The target is an MmcQ/YjbR family DNA-binding protein from Caulobacteraceae: MTHDEVRALLLSFPGVEDGVSYGEPSFKVAGKFFTWMRPALDDTIVVHLDNLDERELLIEMDPATFHFTDHYRDHPIVLARIASVDPVWLRAALEKRWRRIAPKKLSKAHPDLIGAGSGA

The starting binder is a nanobody, numbered sequentially rather than by an antibody scheme: QLQLVESGGGLVQAGGSLRLSCTASGRTLMMGWFRQGPGKEREFVARILVFRGSTYYADSVKGRFTISRDNAKNTLYLQMNSLKSEDTAVYYCAAIYLDDAVGGKVSYSWGKGTRVTVSS

Modelled complex:
Amino acid sequence: MTHDEVRALLLSFPGVEDGVSYGEPSFKVAGKFFTWMRPALDDTIVVHLDNLDERELLIEMDPATFHFTDHYRDHPIVLARIASVDPVWLRAALEKRWRRIAPKKLSKAHPDLIGAGSGA
Amino acid sequence: QLQLVESGGGLVQAGGSLRLSCTASGRTLMMGWFRQGPGKEREFVARILVFRGSTYYADSVKGRFTISRDNAKNTLYLQMNSLKSEDTAVYYCAAIYLDDAVGGKVSYSWGKGTRVTVSS
């Protein structure tokens, strides 16, 4: 994916607003940190996971796309290189994060965010 | 829950060949093979990315093993040639998929494994 494609994906989630954190693009939902793009970390996007076991599997399966730095070692977070990441995976992982942090009124208003391609 | 059913394991002499199969009950985003030898940690063997058909192999099997997928049958294959005693292990299929039952959330699944024994 390109930078513009990833940015457009992030802004497609309801209530997502763009900003800047430490000179890099960041995104919030209702004032809560959603994620940020990390050009300085090998042109990646930060993706929140449920646990470290999921990160291990992603890195073992696709090390050209997924990695982490020592800063993130004990956090359930993976860095995904945007050039090689699967857009279907990325949308689903970001939706999981969005539903975790969005206000309940907002998330209940959008039960289906994955577009017309539901399992087809 | 995505079901993964492995088959094709058995006893084979060194230099021989086996083909492992793993049938998934639904669509997957990534599929791969892992193995665990006696007294060893689980290790990565090979994976395929469904959206690009991209393959990746551990150095220890590169040139001897071939991963492939039959999209019509949702079946992953591992063709193992020039087998060595070091290839003796339980081989596990793993998948990353979207779980339609929970709104298309990213999920993972493991098979129960199939035993491969390479005799000298």
């Amino acid at each position: 994916m390109t930078h513009d494609e990833v940015r457009a994906l992030l802004l497609s989630f309801p209530g997502v607003e763009d900003g800047v954190s430490y000179g890099e693009p960041s995104f919030k939902v209702a004032g809560k940190f959603f994620t940020w793009m990390r050009p300085a970390l090998d042109d990646t996007i930060v993706v929140h996971l449920d646990n470290l076991d999921e990160r291990e599997l992603l890195i073992e399966m696709d090390p050209a796309t997924f990695h982490f730095t020592d800063h993130y070692r004990d956090h359930p977070i993976v860095l995904a290189r945007i050039a090689s990441v699967d857009p279907v995976w990325l949308r689903a992982a970001l939706e999981k994060r969005w539903r975790r942090i969005a206000p309940k009124k907002l998330s209940k208003a959008h039960p289906d965010l994955i577009g017309a391609g539901s399992g087809a | 829950q995505l079901q993964l059913v492995e088959s094709g394991g058995g006893l084979v002499q060194a230099g021989g060949s086996l083909r492992l199969s793993c049938t998934a009950s639904g669509r997957t985003l990534m599929m791969g093979w892992f193995r665990q030898g006696p007294g060893k940690e689980r290790e990565f063997v090979a994976r395929i990315l469904v959206f690009r058909g991209s393959t990746y192999y551990a150095d220890s099997v590169k040139g001897r093993f071939t991963i492939s997928r039959d999209n019509a049958k949702n079946t992953l294959y591992l063709q193992m040639n020039s087998l060595k005693s070091e290839d003796t292990a339980v081989y596990y299929c793993a998948a990353i998929y979207l779980d339609d039952a929970v709104g298309g959330k990213v999920s993972y699944s493991w098979g129960k494994g199939t035993r491969v024994t390479v005799s000298s």

Every structure and binding outcome here is computed, not measured.

The first variant changes R to Y at binder position 47, and it is predicted to perform far worse than the starting design. R47 forms a salt bridge with target D62, rests against target M61 and hydrogen-bonds to that residue's backbone. With tyrosine, the binder cannot be placed reliably, so there are no new contacts to read. A neutral ring probably cannot replace a long, charged side chain doing three jobs.

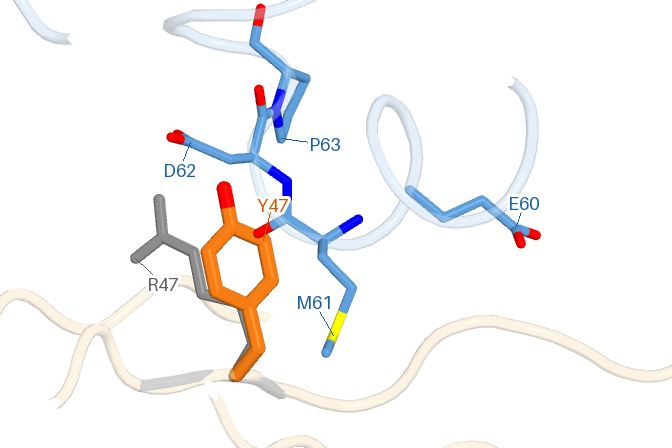
R to Y at position 47, laid onto the starting pose, with the old side chain gray, the new one orange and target E60, M61, D62 and P63 blue. Throughout, dashed lines are the polar contacts of just the one model drawn; only those that persist from model to model count as bonds in the text.

With the start still the working design, R becomes L at position 52. The predicted outcome is a decline in binding. Both side chains only graze target S84. Elsewhere, binder R47 gains packing against target D62, while binder F51, I96 and V106 lose theirs against target D86, L58 and A93, respectively. The cost may lie in that scattered loosening.

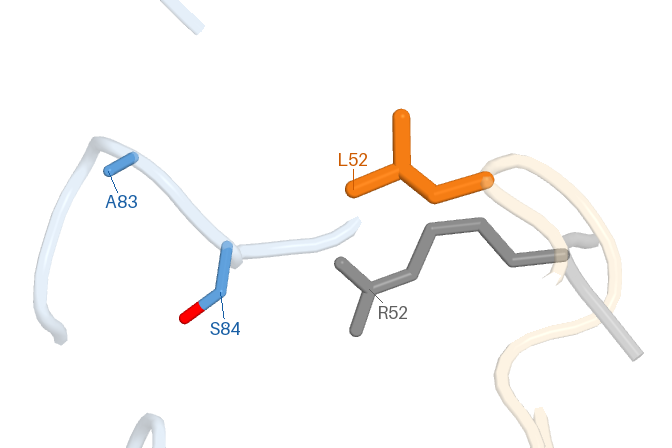
R to L at position 52, near target A83 and S84.

Next to the working design, the variant with M to I at position 30 is expected to bind worse. Methionine lies against the aromatic target residues F66 and W89, whereas isoleucine meets target M61. The pose shifts, separating binder F51 from target D86 and binder I96 from target L57 and L58. Both side chains are hydrophobic, so the likely problem is shape: isoleucine is shorter and branches close to the backbone.

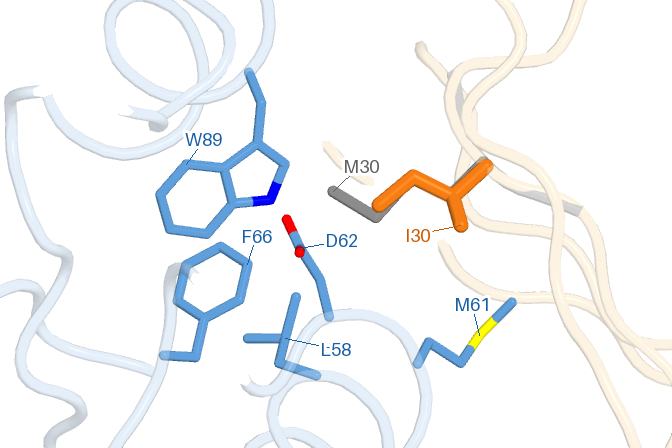
M to I at position 30, with target L58, M61, D62, F66 and W89.

A variant combining R to Q at position 52 with G to P at position 104 performs worse than the working design in the prediction. Q52 skims target S84, as arginine does. Where glycine only brushes target A92 and I114, proline packs against E95 and I114. However, binder V106 loses its backbone hydrogen bond to target K96, and binder F51 leaves target D86. Proline may constrain the loop awkwardly, but the two mutations cannot be judged separately.

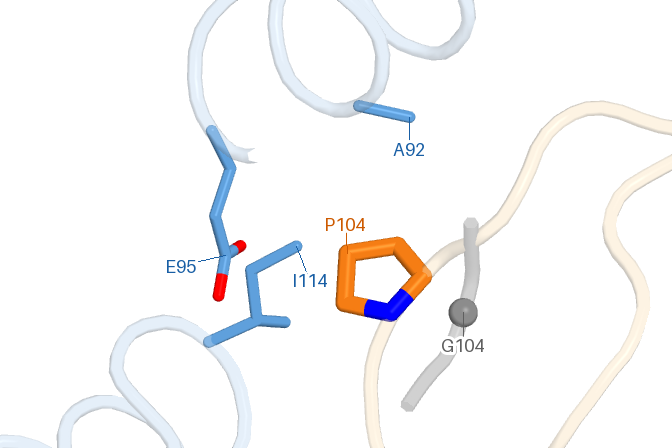
G to P at position 104, with target A92, E95 and I114.

Two mutations are made together, V to L at position 106 and Y to A at position 108, and computed binding declines. L106 keeps valine's contacts with target W89, A92 and A93 but lacks the backbone hydrogen bond to K96. A108 hardly reaches target L57, which the tyrosine ring covers. Uncovering a hydrophobic side chain is a plausible cost, although the larger residue at 106 could also contribute.

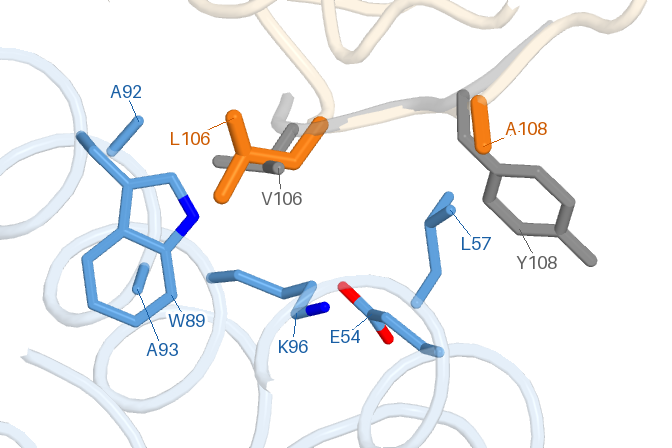
V to L at position 106 and Y to A at position 108, with target L57, W89, A92, A93 and K96.

Compared with the working design, the variant with R to W at position 27 is predicted to bind worse. Neither residue holds a steady contact with the target. Binder K105 gains a salt bridge to target D50, and the hydrogen bond from binder V106 to target K96 disappears. These indirect changes do not clearly explain the result.

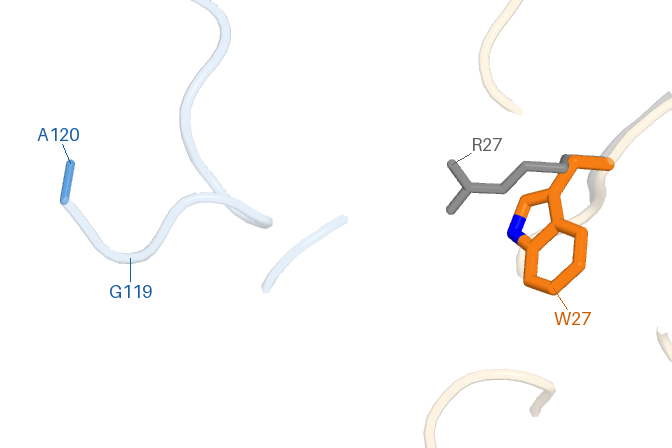
R to W at position 27, with target G119 and A120.

The variant with D to N at position 100 is modelled as performing on par with the working design, and is not kept. Aspartate has no stable partner, and asparagine just grazes target S118. Binder L98 picks up target V88 and binder K105 pairs with target D50, while binder V106 loses target A93 and K96. The gains and losses may roughly cancel.

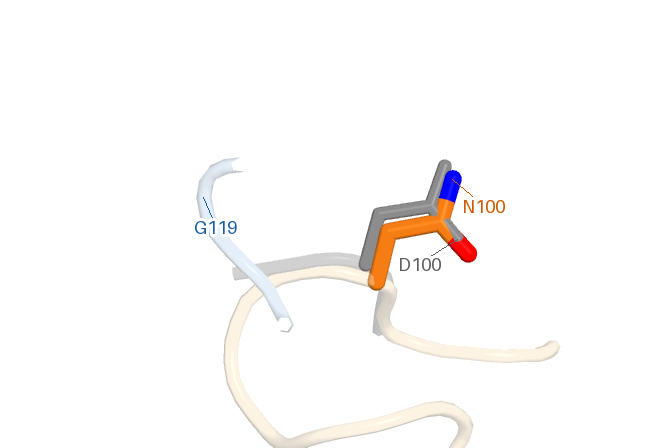
D to N at position 100, with target G119.

The binder next changes from F to R at position 51. Predicted binding is essentially unchanged, and F51 stays. The phenyl ring sits against target D86 and P87, which arginine scarcely touches, forming no salt bridge with the aspartate. The ring's packing therefore seems to add little. The bond from binder V106 to target K96 is lost again, so losing it need not bring a decline.

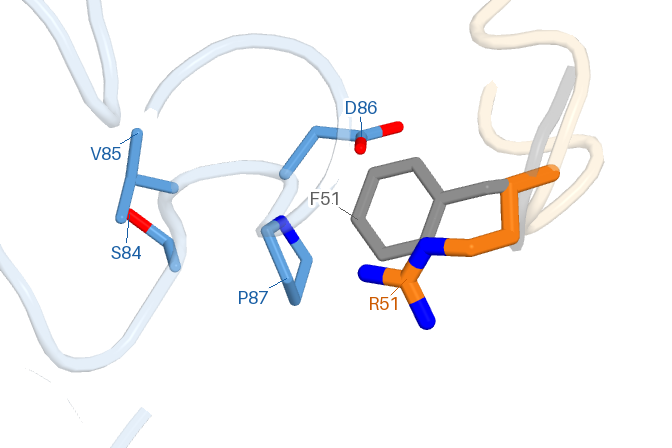
F to R at position 51, with target S84, V85, D86 and P87.

Relative to the working design, the variant with I to W at position 96 has weaker predicted binding. Tryptophan retains isoleucine's contacts with target L57, L58 and M61 and adds a hydrogen bond to E54, but binder M30 comes away from target F66. The bulky ring may disturb neighbouring packing by more than the new bond repays.

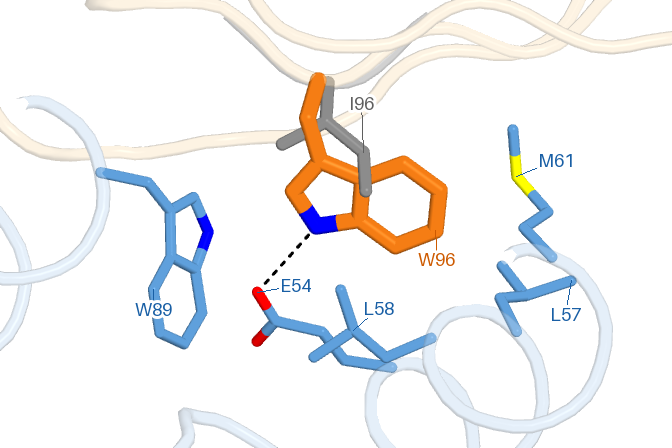
I to W at position 96, with target E54, L57, L58, M61 and W89.

Against the target, the variant with G to I at position 104 is expected to match the working design. Glycine's faint contacts with target A92 and I114 give way to packing against G115. That target residue lies in a loop and has no side chain, so it may offer little surface worth burying. The mutation is not carried forward.

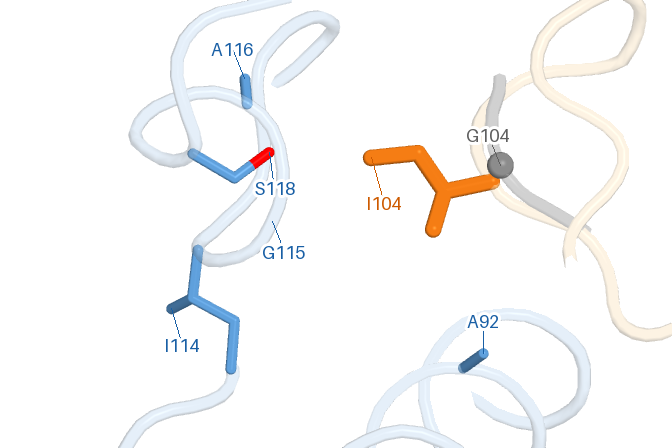
G to I at position 104, with target A92, I114, G115 and A116.

Position 49 is mutated from L to R, and the predicted outcome is an improvement. Leucine presents a hydrocarbon surface to the acidic target loop residue D62, whereas arginine forms a salt bridge with it. Matching that charge is the likeliest source of the gain. Packing also rearranges: binder M30 trades target F66 for D62, binder Y108 gains target L58, and binder I96 releases target L57 and L58. This variant becomes the working design.

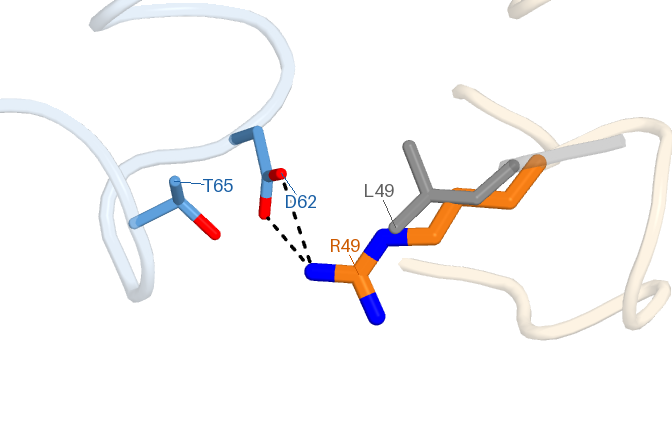
L to R at position 49, with target D62 and T65.

Next to this new working design, the variant with V to P at position 106 is predicted to bind better. Proline touches the same target helix residues as valine, W89, A92 and A93, and binder L98 now reaches target A92 too. Because proline's ring restricts the backbone, it may hold the binder's loop in a shape that suits this helix. P106 joins R49 in the working design.

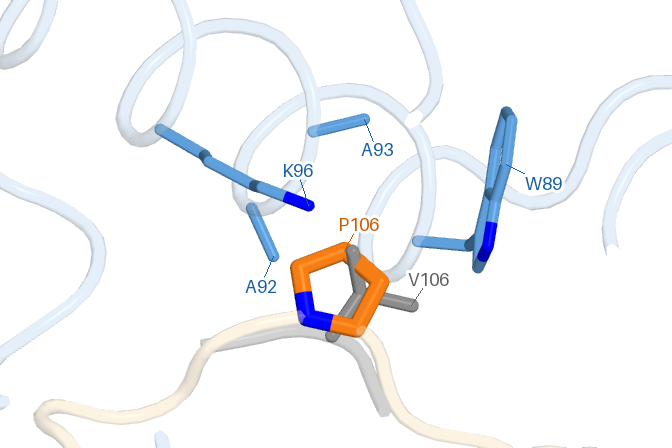
V to P at position 106, with target W89, A92, A93 and K96.

The variant with P to I at position 106 performs worse than the working design in the computed comparison. Target W89, A92 and A93 remain its partners. Binder L98 moves from target A92 to V88, and binder Y108 swaps packing against target L58 for a hydrogen bond to E54. Valine, leucine, isoleucine and proline all reach the same three residues, which suggests that proline's advantage comes from loop geometry.

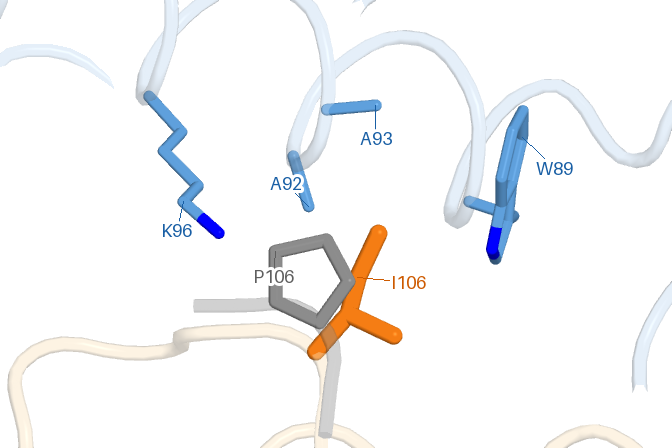
P to I at position 106, with target W89, A92, A93 and K96.

A mutation from Y to M at position 56 brings no real change in predicted binding, so tyrosine remains. Methionine preserves the contact with target P63 and adds one with M61, while binder F44 loses its own contact with that residue. One binder side chain appears simply to take over from another.

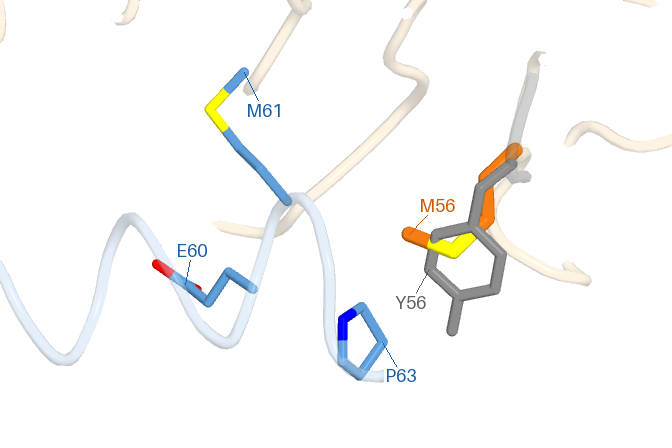
Y to M at position 56, with target E60, M61 and P63.

M to I at position 30 is tried again, now alongside R49 and P106, and this variant is expected to bind far worse than the working design. Here methionine touches target M61 and D62. Isoleucine keeps only M61, and binder F44 loses its contact with that same target residue. The mutation is unfavorable in both backgrounds, despite methionine's different partners, which points to a need for its reach and flexibility.

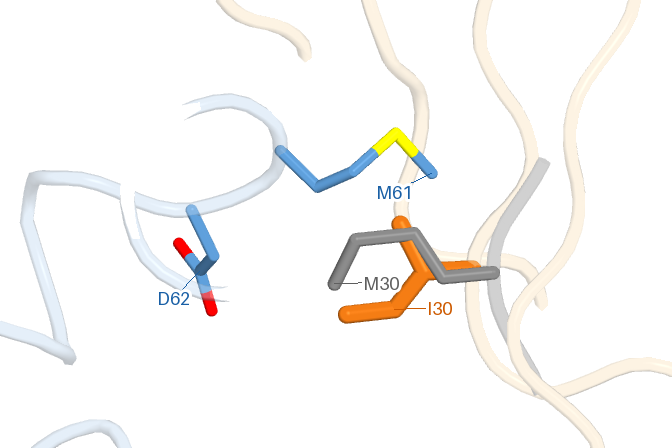
M to I at position 30, with target M61 and D62.

The variant with R to V at position 27 performs about as well as the working design in the prediction, and is set aside. Neither side chain engages the target steadily. Arginine's charge thus seems dispensable, and the earlier decline with tryptophan may reflect that residue's bulk.

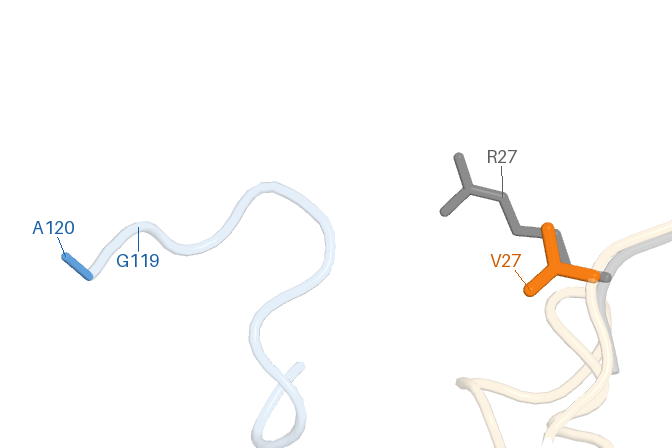
R to V at position 27, with target G119 and A120.

The binder receives R to N at position 47 and Y to H at position 108. The outcome is a steep decline in predicted binding. N47 still hydrogen-bonds to the backbone of target M61 but no longer packs against it, and the salt bridge to target D62 becomes a hydrogen bond. H108 touches target L57 and M61, where tyrosine spans E54, L57 and L58. Around them, binder M30, F34 and F44 lose target D62, L57 and E60, respectively, as binder L29, F44 and Y56 gain target D86, P63 and A64. Removing R47 is a likely cause, given the first variant, but histidine's share is unknown.

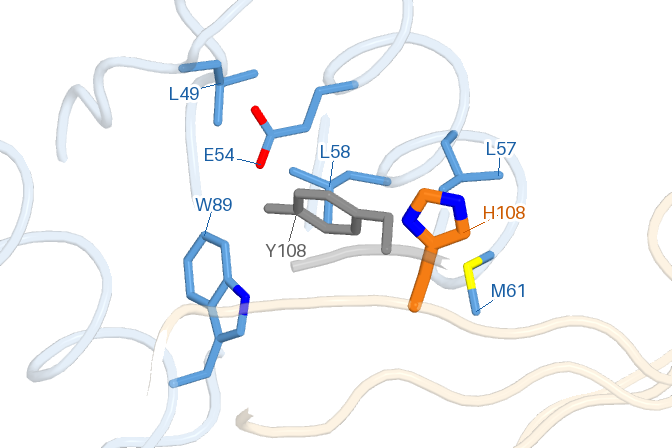
Y to H at position 108, with target E54, L57, L58, M61 and W89.

Compared with the working design, the variant with R to S at position 52 and L to I at position 98 is modelled to bind better. Position 52 has no steady target contact before or after, and I98 rests on target A92 just as leucine does. The new interactions lie elsewhere: binder G104 makes a backbone hydrogen bond to target R99, and binder Y108 hydrogen-bonds to target W89. The loop may settle more favorably, though neither mutation can be credited alone. Both enter the working design.

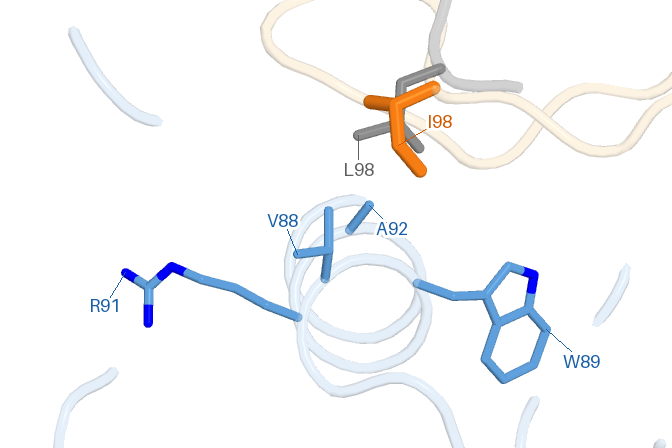
L to I at position 98, with target V88, W89, R91 and A92.

A variant pairing A to S at position 101 with V to R at position 102 is predicted to perform on par with the working design, and is not adopted. Position 101 makes no lasting contact either way. R102 lacks valine's backbone hydrogen bond to target R99, and binder G104 loses its bond to that residue as well. These bonds may therefore matter less than the previous variant suggests.

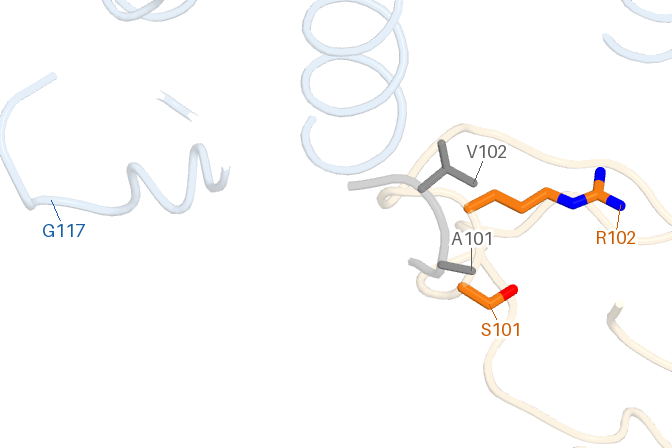
A to S at position 101 and V to R at position 102, with target G117.

The best design overall carries L to R at position 49, R to S at position 52, L to I at position 98 and V to P at position 106. It is predicted to bind far better than the start, with a confidently modelled interface.

Its sequence is: QLQLVESGGGLVQAGGSLRLSCTASGRTLMMGWFRQGPGKEREFVARIRVFSGSTYYADSVKGRFTISRDNAKNTLYLQMNSLKSEDTAVYYCAAIYIDDAVGGKPSYSWGKGTRVTVSS

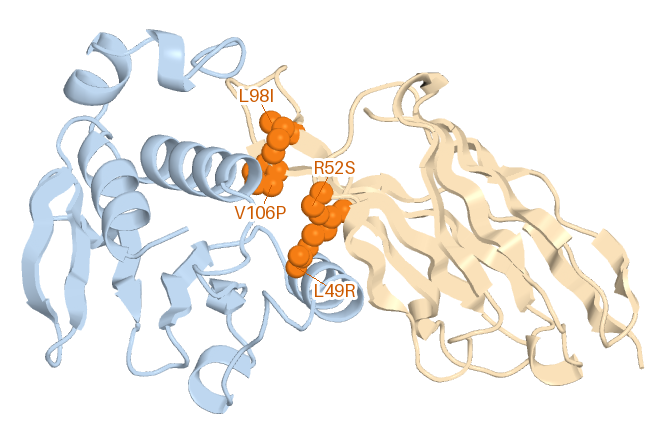
The final complex, with the target pale blue, the binder pale orange and the side chains that differ from the start as orange spheres.

The predictions favor a binder that meets target D62 with positive charge, through arginines at positions 47 and 49. In the final model, R47 also bonds to the backbone of target M61, and R49 to target T65. Beside this polar site, the target helix bearing L57, L58 and M61 is covered by hydrophobic and aromatic binder residues: a flexible M30, a moderately sized I96 and the ring of Y108, along with F34, F44 and W110, which are not varied.

On the target helix bearing W89, A92 and A93, the predictions favor proline at binder position 106, with binder L29 and I98 supplying further packing. I98 and S52 are supported only as a pair. The substitutions tried at positions 51, 56 and 100 to 102 make little computed difference.

The predictions argue against replacing R47, putting isoleucine at 30 or 106, or placing tryptophan at 27 or 96. Shrinking Y108 also looks unfavorable, though it is only tried alongside other mutations. Across these variants, an added contact is a poor guide to predicted binding, and matching the target's charge and shape appears to count for more.